Our target is a CENP-V/GFA domain-containing protein from Actinomycetota, possibly just one domain of it. The site spans strands, short helical stretches and loops, and mixes hydrophobic with charged side chains.

Here is the target: MSSPVSLPLTGGCGCGAVRFELDAPPQIAVYCHCTRCRRRSGTNAGASARVDPATFRLVAGEEHLRAWQAEGGLEKVFCGSCGSGVLARRGDDGAVMVVRMGAFDGDPGVRPSAHQYTNYAAVWQPIPDDGLPRYPERMPS

And here is the starting binder, an antibody Fv: VH: QITLKESGPTLVKPTQTLTLTCTVSGFSLSILNVNWIRQPPGKALEWLGVIRTNGPPKYNAAFMSRLTITKDNSKNQVVLTMNNMDPVDTATYYCARGGFGFSGLVFLYWGQGTLVTVSS VL: DIQMTQSPSSLSASVGDRVTITCKASQDIDSYLAWYQQKPGKAPKLLIYDSNKRLTGVPDRFSGSGYGTDFTFTISSLQPEDIATYFCQQAEEYPLTFGQGTKLEIK

Computed backbone of the complex, before any changes:
């Protein structure tokens, strides 16, 4: 019998200035190969986890946070001191919808369950044969 | 330490334009929205509008014909301008913001407020 | 616009009493309701958000409940420092709107 994930989950940016806690495991995680995710992450795909906003708490480093919003998208929030992507949130109310998988200190207890937007995948890195479903566009909810 | 502080004139004559400045510290205007809220003496709070991190400000329709909210991120300032002031606009004016990541639109941090009296 | 109707408008109670204030929204606001305390000459202080979530540092005697249109704020055992005006606020949609307040006094 495996132990449950130890709560709260913790995480932050690369320089340590931004810190967060999450009172419940993420709901789902995916690899996203869209152009915006590739450019934001600086690599072949973004790996992000959808979270319940009510479970998220910023515990340090608010003054370091910066945001950018592409037209029609969530605000992408990153550490202004070190550039690390941390989360994405709704623009109107600031609800945290997504946390970057790489921002967790340890194992968040979920794995990416699919590759989405594979039509836009980087030509220099084939999607691995990892057994996950591949969706040419957005993964169905 | 997160702070917001309102400054500007405390007495305005009818028909004049009110300009108030909210100076913020401890957070970036690029990451948190700032709202203006007023309270007429003995009456309910009234939300006036919000300057957003990205996108245009939003205004309460009751005031939008004479209300402008702007900001200067480098100066940590949010500016409220309200034209054609009337004695009914006498109120304490607050700037306020929510918490980071809160669901809904609630106000965790408030300035101390500034009373603006509109009279001849 | 969503109207918030708060009752009673004023309330007098003794130290140790249970105090209940209600707030009714003109349309469904889910759980997006906040409660504030305001002392004379001071800015409002957020106590409760999302109907029933107490902000860190707010004493356990303050609580909230409700969903949809009908909401309740309770002080389980009134203390002298609780003399204030209390407001509800809907956080469902712009324009954000507030109840007219309940002035709480000690007998």
């Amino acid at each position: 019998m495996s132990s449950p994930v130890s709560l709260p989950l913790t995480g932050g940016c690369g320089c340590g200035a931004v810190r967060f806690e999450l009172d419940a495991p993420p709901q789902i995680a995916v690899y996203c190969h869209c152009t915006r995710c590739r450019r934001r992450s600086g690599t072949n795909a973004g790996a992000s986890a959808r979270v319940d906003p009510a479970t998220f708490r910023l515990v340090a480093g608010e003054e370091h946070l910066r945001a950018w919003q592409a037209e029609g998208g969530l605000e992408k929030v990153f550490c202004g001191s070190c550039g690390s992507g941390v989360l994405a949130r709704r623009g109107d109310d600031g609800a945290v919808m997504v946390v970057r998988m790489g921002a967790f200190d340890g194992d968040p207890g979920v794995r990416p369950s699919a590759h989405q937007y594979t039509n836009y995948a980087a030509v220099w890195q084939p999607i691995p044969d990892d057994g996950l479903p591949r969706y040419p566009e957005r993964m169905p909810s | 330490q997160i702070t917001l502080k309102e400054s500007g004139p405390t007495l305005v004559k009818p028909t004049q334009t009110l300009t108030l400045t909210c100076t913020v510290s401890g957070f970036s205007l690029s990451i948190l929205n700032v709202n203006w809220i007023r309270q007429p003496p003995g009456k309910a709070l009234e939300w006036l509008g919000v300057i957003r991190t990205n996108g245009p400000p939003k205004y309460n329709a009751a005031f939008m014909s004479r209300l402008t909210i702007t900001k200067d991120n480098s100066k940590n300032q949010v500016v409220l301008t309200m034209n054609n002031m009337d004695p009914v606009d006498t109120a304490t004016y607050y700037c306020a913001r929510g918490g980071f990541g809160f669901s809904g639109l609630v106000f965790l941090y408030w300035g101390q407020g500034t009373l603006v009296t509109v009279s001849s | 616009d969503i109207q918030m109707t708060q009752s009673p408008s004023s309330l007098s109670a003794s130290v140790g009493d249970r105090v209940t204030i209600t707030c009714k929204a003109s349309q469904d606001i889910d759980s997006y309701l906040a409660w504030y305390q305001q002392k004379p000459g001071k800015a409002p202080k957020l106590l409760i958000y999302d109907s029933n979530k107490r902000l860190t540092g707010v004493p356990d005697r303050f609580s909230g409940s409700g969903y949809g249109t009908d909401f309740t704020f309770t002080i389980s055992s009134l203390q002298p420092e609780d003399i204030a005006t209390y407001f509800c606020q809907q956080a469902e949609e712009y324009p954000l709107t507030f109840g007219q307040g309940t002035k709480l006094e000690i007998k």

Every structure and binding outcome that follows is computed, not measured. Binder residues are marked HC or LC for the heavy or light chain, numbered sequentially along each rather than by an antibody scheme. Unmarked residues belong to the target.

At the start, HC F100 in CDR-H3 rests on the strand residues F56, L58, L65 and L87, while HC I31 in CDR-H1 lies against L65, R66, A67, V77 and R89. In CDR-H2, HC T53 and HC N54 hydrogen-bond to E75. Salt bridges join HC R97 to E62 and HC R52 to D92, in the loop running from G91 to V96.

Does a candidate with HC T53R and HC L105F gain or lose affinity? It gains predicted affinity and becomes the running best. Where threonine offered E75 a hydrogen bond, arginine forms a salt bridge and also reaches the backbone of R90 and G91, despite lying against the like-charged R89. The phenylalanine covers D92 as well as D93, and HC G101 gains a backbone hydrogen bond with V96. Arginine's reach is an attractive explanation, but this pairing cannot divide the credit.

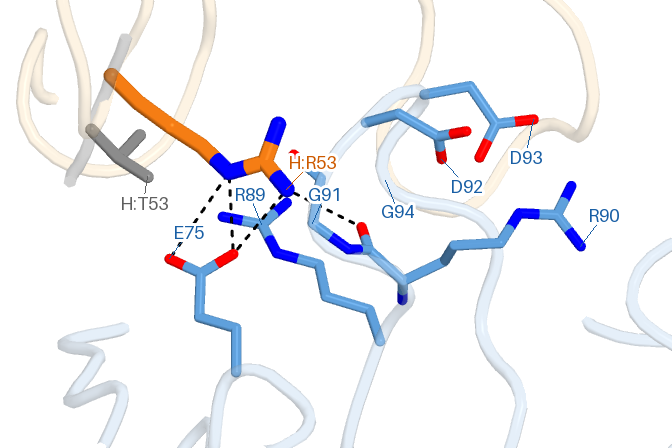
HC T53R near E75, R89, R90 and G91, with the old side chain gray, the new one orange and target residues blue. The close-ups each come from a single predicted structure, whose polar contacts are dashed; the text goes by what most predictions agree on, which may be fewer bonds.

Do HC R97Y, HC F100L and HC G101H loosen the binder's hold? Yes, the predicted hold is far weaker. No reliable pose emerges, so we can only consider what is put at risk: the salt bridge to E62, an aromatic ring on the hydrophobic strands, and a glycine bonded to V96. Any of these could matter.

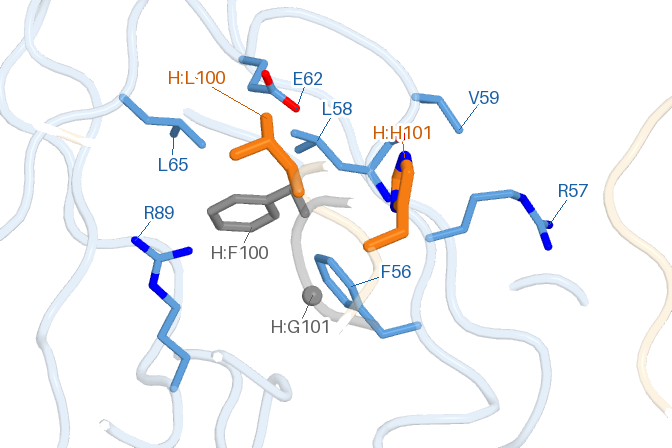
HC F100L and HC G101H, laid onto the earlier design's pose, near F56, L58, E62 and L65.

What is your best estimate for HC I31L, HC R53H and HC N54H: is binding strengthened, weakened or preserved? Weakened, by the computed estimate. Leucine keeps L65 but lets go of R66 and A67. HC H53 hydrogen-bonds to E75 and R89, yet lacks arginine's salt bridge and backbone bonds, as we might expect of a shorter, mostly neutral side chain. HC H54 only grazes the target.

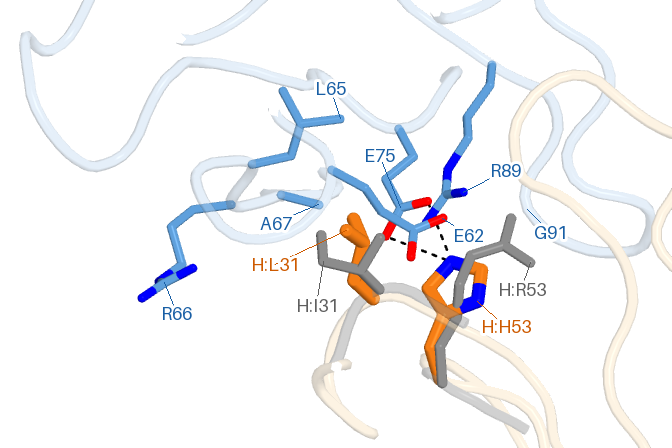
HC R53H and HC I31L with L65, R66, A67, E75 and R89.

Would the antibody bind better or worse after HC S103W? Worse, the prediction says. This CDR-H3 serine brushes P53, R90, D93 and A95, whereas tryptophan finds no lasting contact. The backbone hydrogen bonds from HC G101 to V96 and HC G104 to D93 also disappear, suggesting that the bulky ring unsettles its own loop.

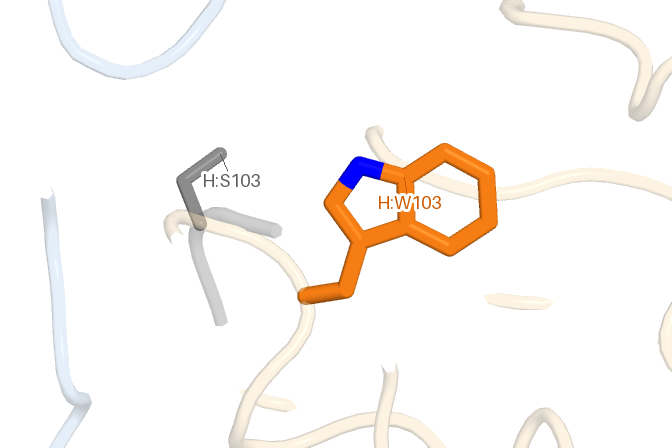
HC S103W, with the old binder laid onto the new pose and no target residue close enough to draw.

Do HC G104R and LC K53Q hurt or help binding? They are predicted to hurt. Arginine trades glycine's backbone bond to D93 for a salt bridge, while the CDR-L2 glutamine gives up a faint contact with A54. HC G101 also loses V96, and HC F100 loses V77. A new charge pair, then, does not guarantee a better design.

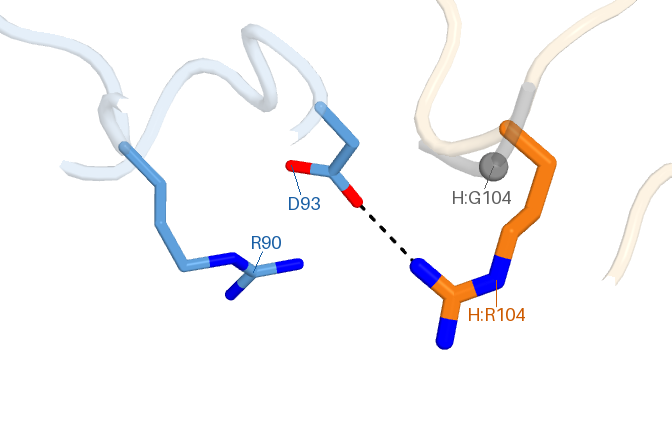
HC G104R beside R90 and D93.

Is binding lower or higher after HC I31F and HC F100Y? Far lower, as computed, and the complex cannot be placed with confidence. Both changes enlarge residues that lie against L65. Tyrosine may push a hydroxyl into the hydrophobic surroundings of HC F100, but we cannot separate that from its companion change.

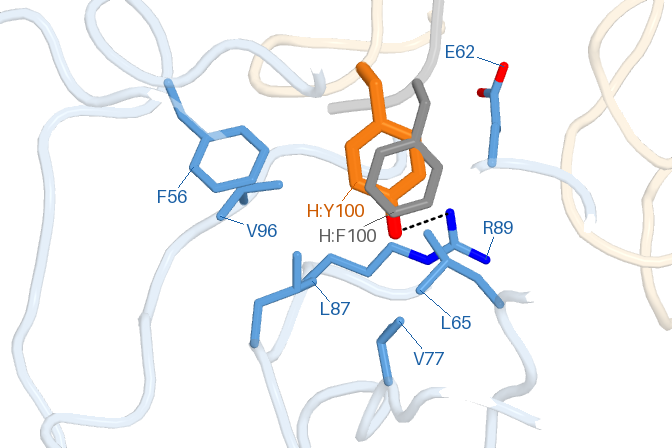
HC F100Y among F56, L65, V77, L87 and R89.

Is affinity gained or lost with HC I31V, HC F100Y and LC Y32S? A great deal of predicted affinity is lost, again without a trustworthy pose. Valine shortens the side chain along L65, R66 and A67, and serine removes a CDR-L1 ring that skims R90. HC F100Y is common to this candidate and the previous one, which casts suspicion on it without isolating it.

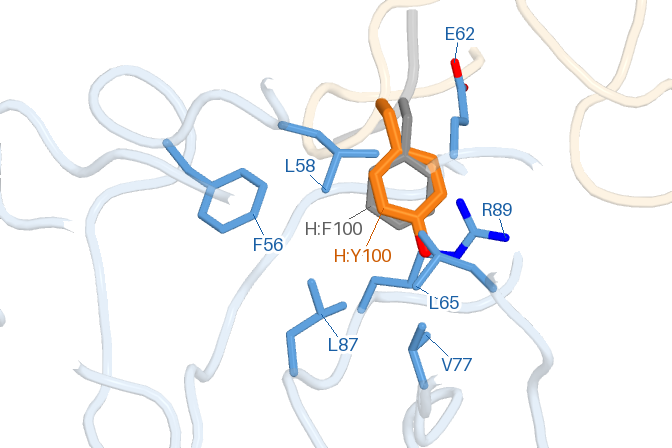
HC F100Y with F56, L58, L65 and L87.

Does HC S103K reduce the hold on the target? No, the modelled hold becomes firmer, and the lysine joins the running best. It touches P53, R90, D93 and A95 as lightly as serine did, while LC Y32 gains a hydrogen bond to R90 and HC I31 loses A67. A flexible, positive side chain may suit the nearby acidic D93, though its own contacts do not explain the gain.

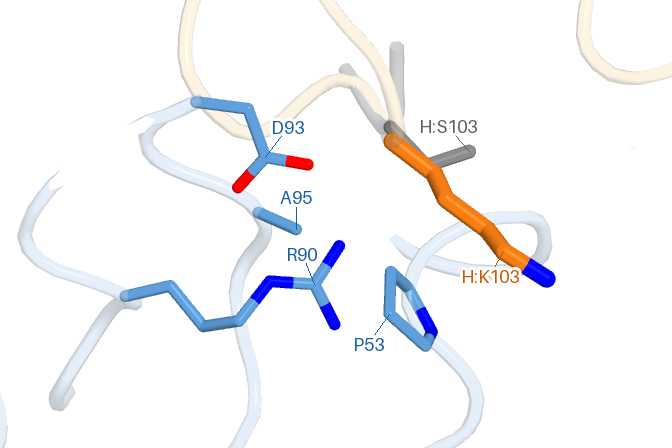
HC S103K near P53, R90, D93 and A95.

Would you estimate that HC R53L with HC G104L strengthens, weakens or preserves binding? It weakens predicted binding greatly. HC L53 hardly reaches E75 and R89, and can form neither the salt bridge nor arginine's hydrogen bonds. HC L104 leans on D93 and G94 but forfeits the backbone bond to D93. Both changes bring hydrocarbon to polar partners.

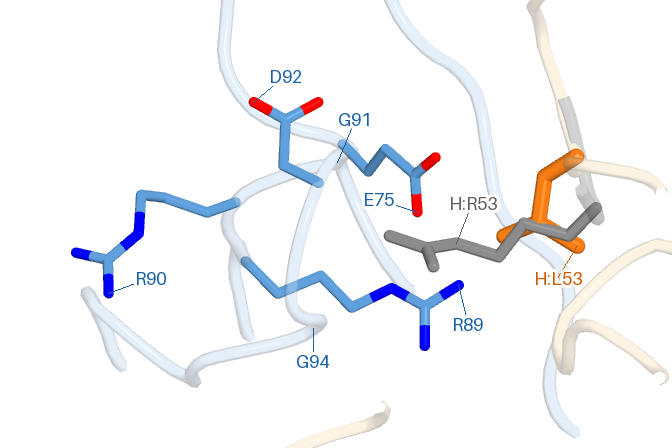
HC R53L facing E75, R89, R90 and G91.

Would binding be better or worse after HC G101V alone? Far worse, by prediction, with no dependable pose. Glycine brings its backbone close enough to pair with that of V96. A branched side chain probably lacks room there, or prevents a loop shape that glycine allows.

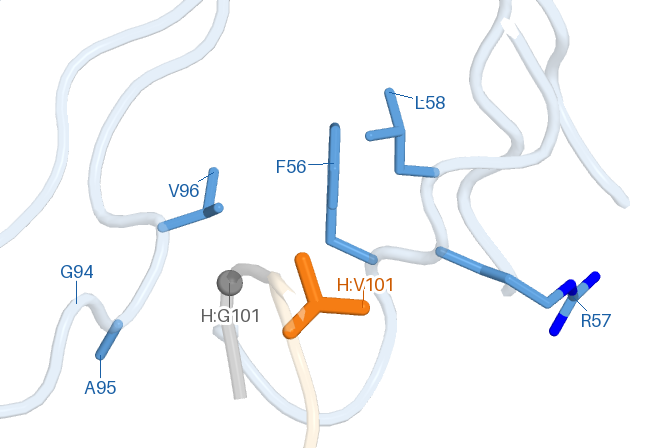
HC G101V near F56, L58, A95 and V96.

Would you say HC R53Y hurts or helps? It hurts modelled binding. Tyrosine lies against E75 and R89 and hydrogen-bonds to both, but the salt bridge and arginine's bonds to the R90 and G91 backbone are gone, and HC N54 loses its bond to E75. A polar ring appears to be an incomplete substitute for charge and reach.

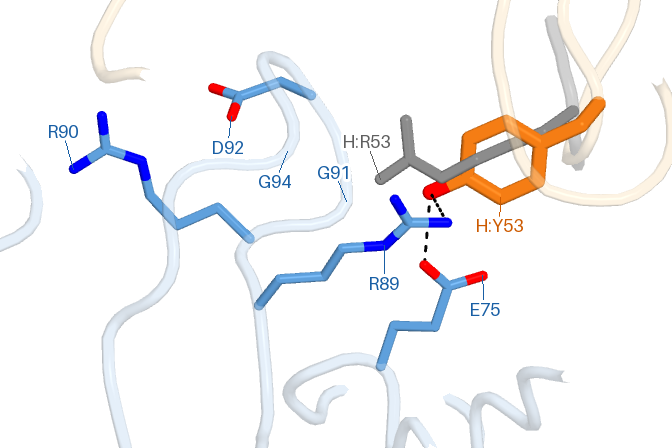
HC R53Y beside E75, R89, R90 and G91.

Is binding lower or higher with HC I31F, HC L32Q and HC F105V? Higher, as predicted, and all three pass into the running best. HC F31 keeps L65 and R66 and extends over A67, V77 and R89. HC Q32 hydrogen-bonds to E62, where leucine merely rested, and the smaller HC V105 still covers D92 and D93. HC N33 and HC R52 gain bonds to D92, although HC G101 loses its bond to V96.

No single change can claim the gain. Still, HC I31F is tolerated here, which points further toward HC F100Y as the trouble in their earlier pairing.

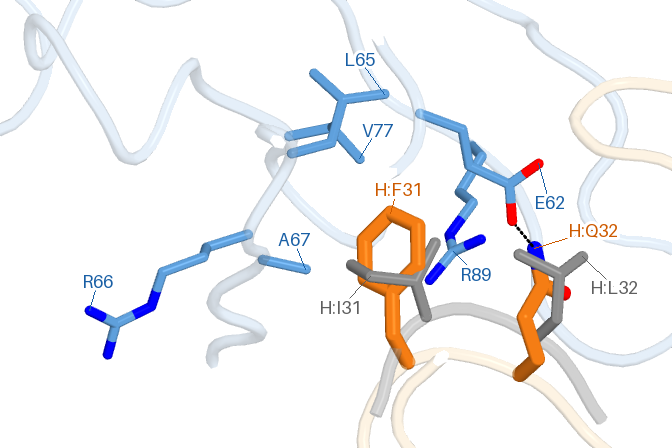
HC I31F and HC L32Q with E62, L65, R66, A67, V77 and R89.

Does this running best gain or lose affinity with HC R53L alone? It loses heavily in predicted affinity. Leucine still touches E75, but the salt bridge and the bonds to the R90 and G91 backbone vanish, as does the bond from HC N54 to E75. With the change isolated, we can infer that packing alone does not replace arginine's polar interactions.

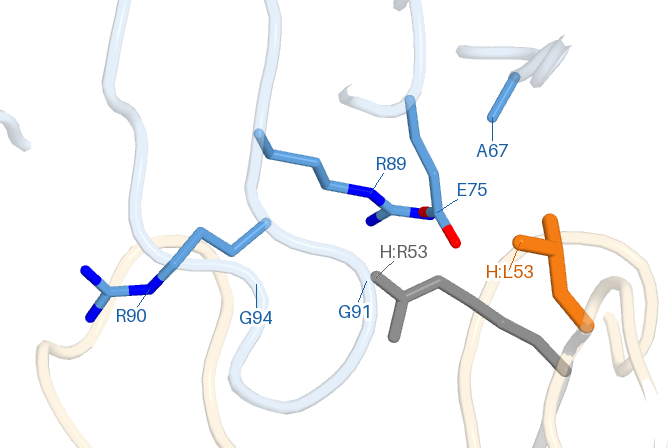
HC R53L near A67, E75, R89, R90 and G91.

Do HC F31W and HC G104Y weaken the hold? Yes, the computed hold is much reduced. Tryptophan keeps most of phenylalanine's partners but misses V77, and tyrosine loses the backbone bond to D93 while only brushing A54. HC Q32 also loses its bond to E62, and HC N33 and HC R52 theirs to D92, so the added bulk may be shifting the wider interface.

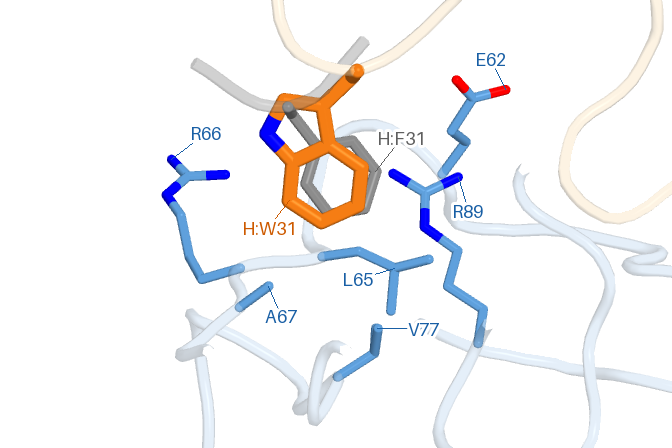
HC F31W with L65, R66, A67, V77 and R89.

What is your estimate for HC F100N: stronger, weaker or preserved binding? Far weaker, by this prediction. Asparagine retains L58 and hydrogen-bonds to E62, but abandons F56, L65, L87 and R89. That polar bond apparently cannot repay the loss of a ring covering hydrophobic surface.

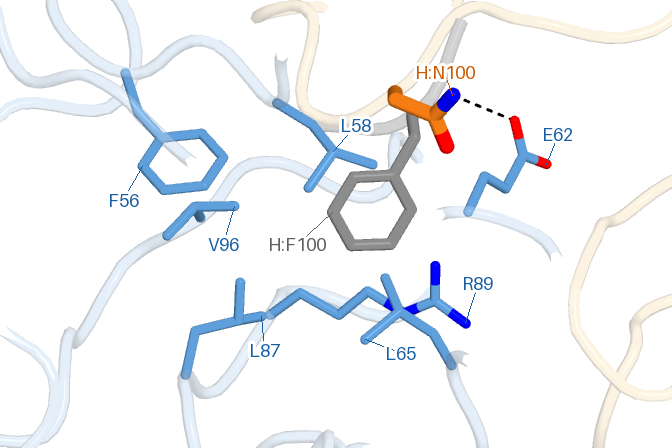
HC F100N among F56, L58, E62, L65 and L87.

Would the antibody bind better or worse after HC R53P and HC F102I? It is expected to bind far worse. Proline scarcely meets E75 and R89 and supplies none of arginine's bonds, while its neighbours HC R52 and HC N54 lose theirs to D92 and E75. HC position 102 makes only glancing contact before and after, so proline is the likelier cause, though it is not tested alone.

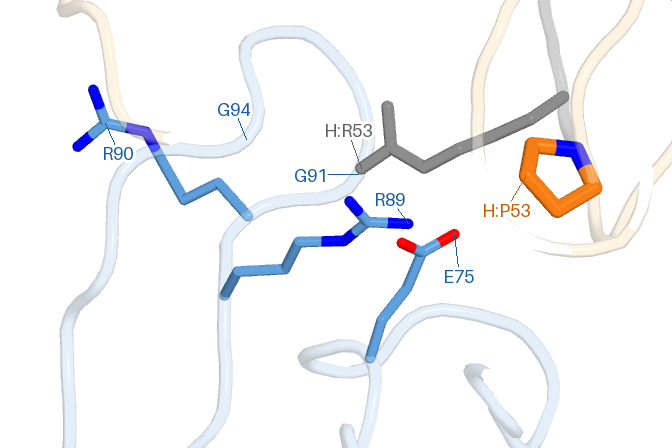
HC R53P facing E75, R89, R90 and G91.

The best design overall therefore carries HC I31F, HC L32Q, HC T53R, HC S103K and HC L105V relative to the start. Its modelled interface is confident, and it is predicted to bind far better than the starting antibody.

Here is its sequence: VH: QITLKESGPTLVKPTQTLTLTCTVSGFSLSFQNVNWIRQPPGKALEWLGVIRRNGPPKYNAAFMSRLTITKDNSKNQVVLTMNNMDPVDTATYYCARGGFGFKGVVFLYWGQGTLVTVSS VL: DIQMTQSPSSLSASVGDRVTITCKASQDIDSYLAWYQQKPGKAPKLLIYDSNKRLTGVPDRFSGSGYGTDFTFTISSLQPEDIATYFCQQAEEYPLTFGQGTKLEIK

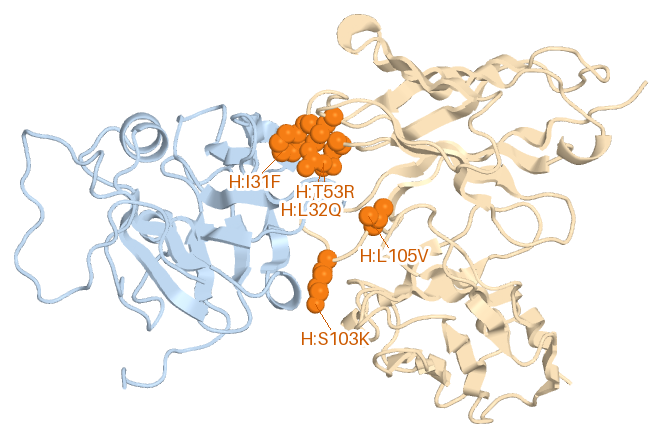
The whole final complex, with the target pale blue, the binder pale orange and side chains that differ from the start as orange spheres.

So what does this target want from a binder? The predictions favor phenylalanine at HC 100 on the hydrophobic patch of F56, L58, L65 and L87, and arginine at HC 53 to pair with E75 and reach the R90 and G91 backbone. They favor glycine at HC 101, and lysine over serine or tryptophan at HC 103. On the less direct evidence of combined changes, they also favor phenylalanine at HC 31, glutamine at HC 32 facing E62, and glycine at HC 104, with valine sufficient at HC 105. The best design keeps the salt bridges from HC R52 to D92 and HC R97 to E62.

The predictions discourage uncharged replacements at HC 53, smaller or more polar residues at HC 100, and bulk in place of the glycines at HC 101 and HC 104. A new contact here seems worth having only if the hydrophobic packing and the polar network around it survive.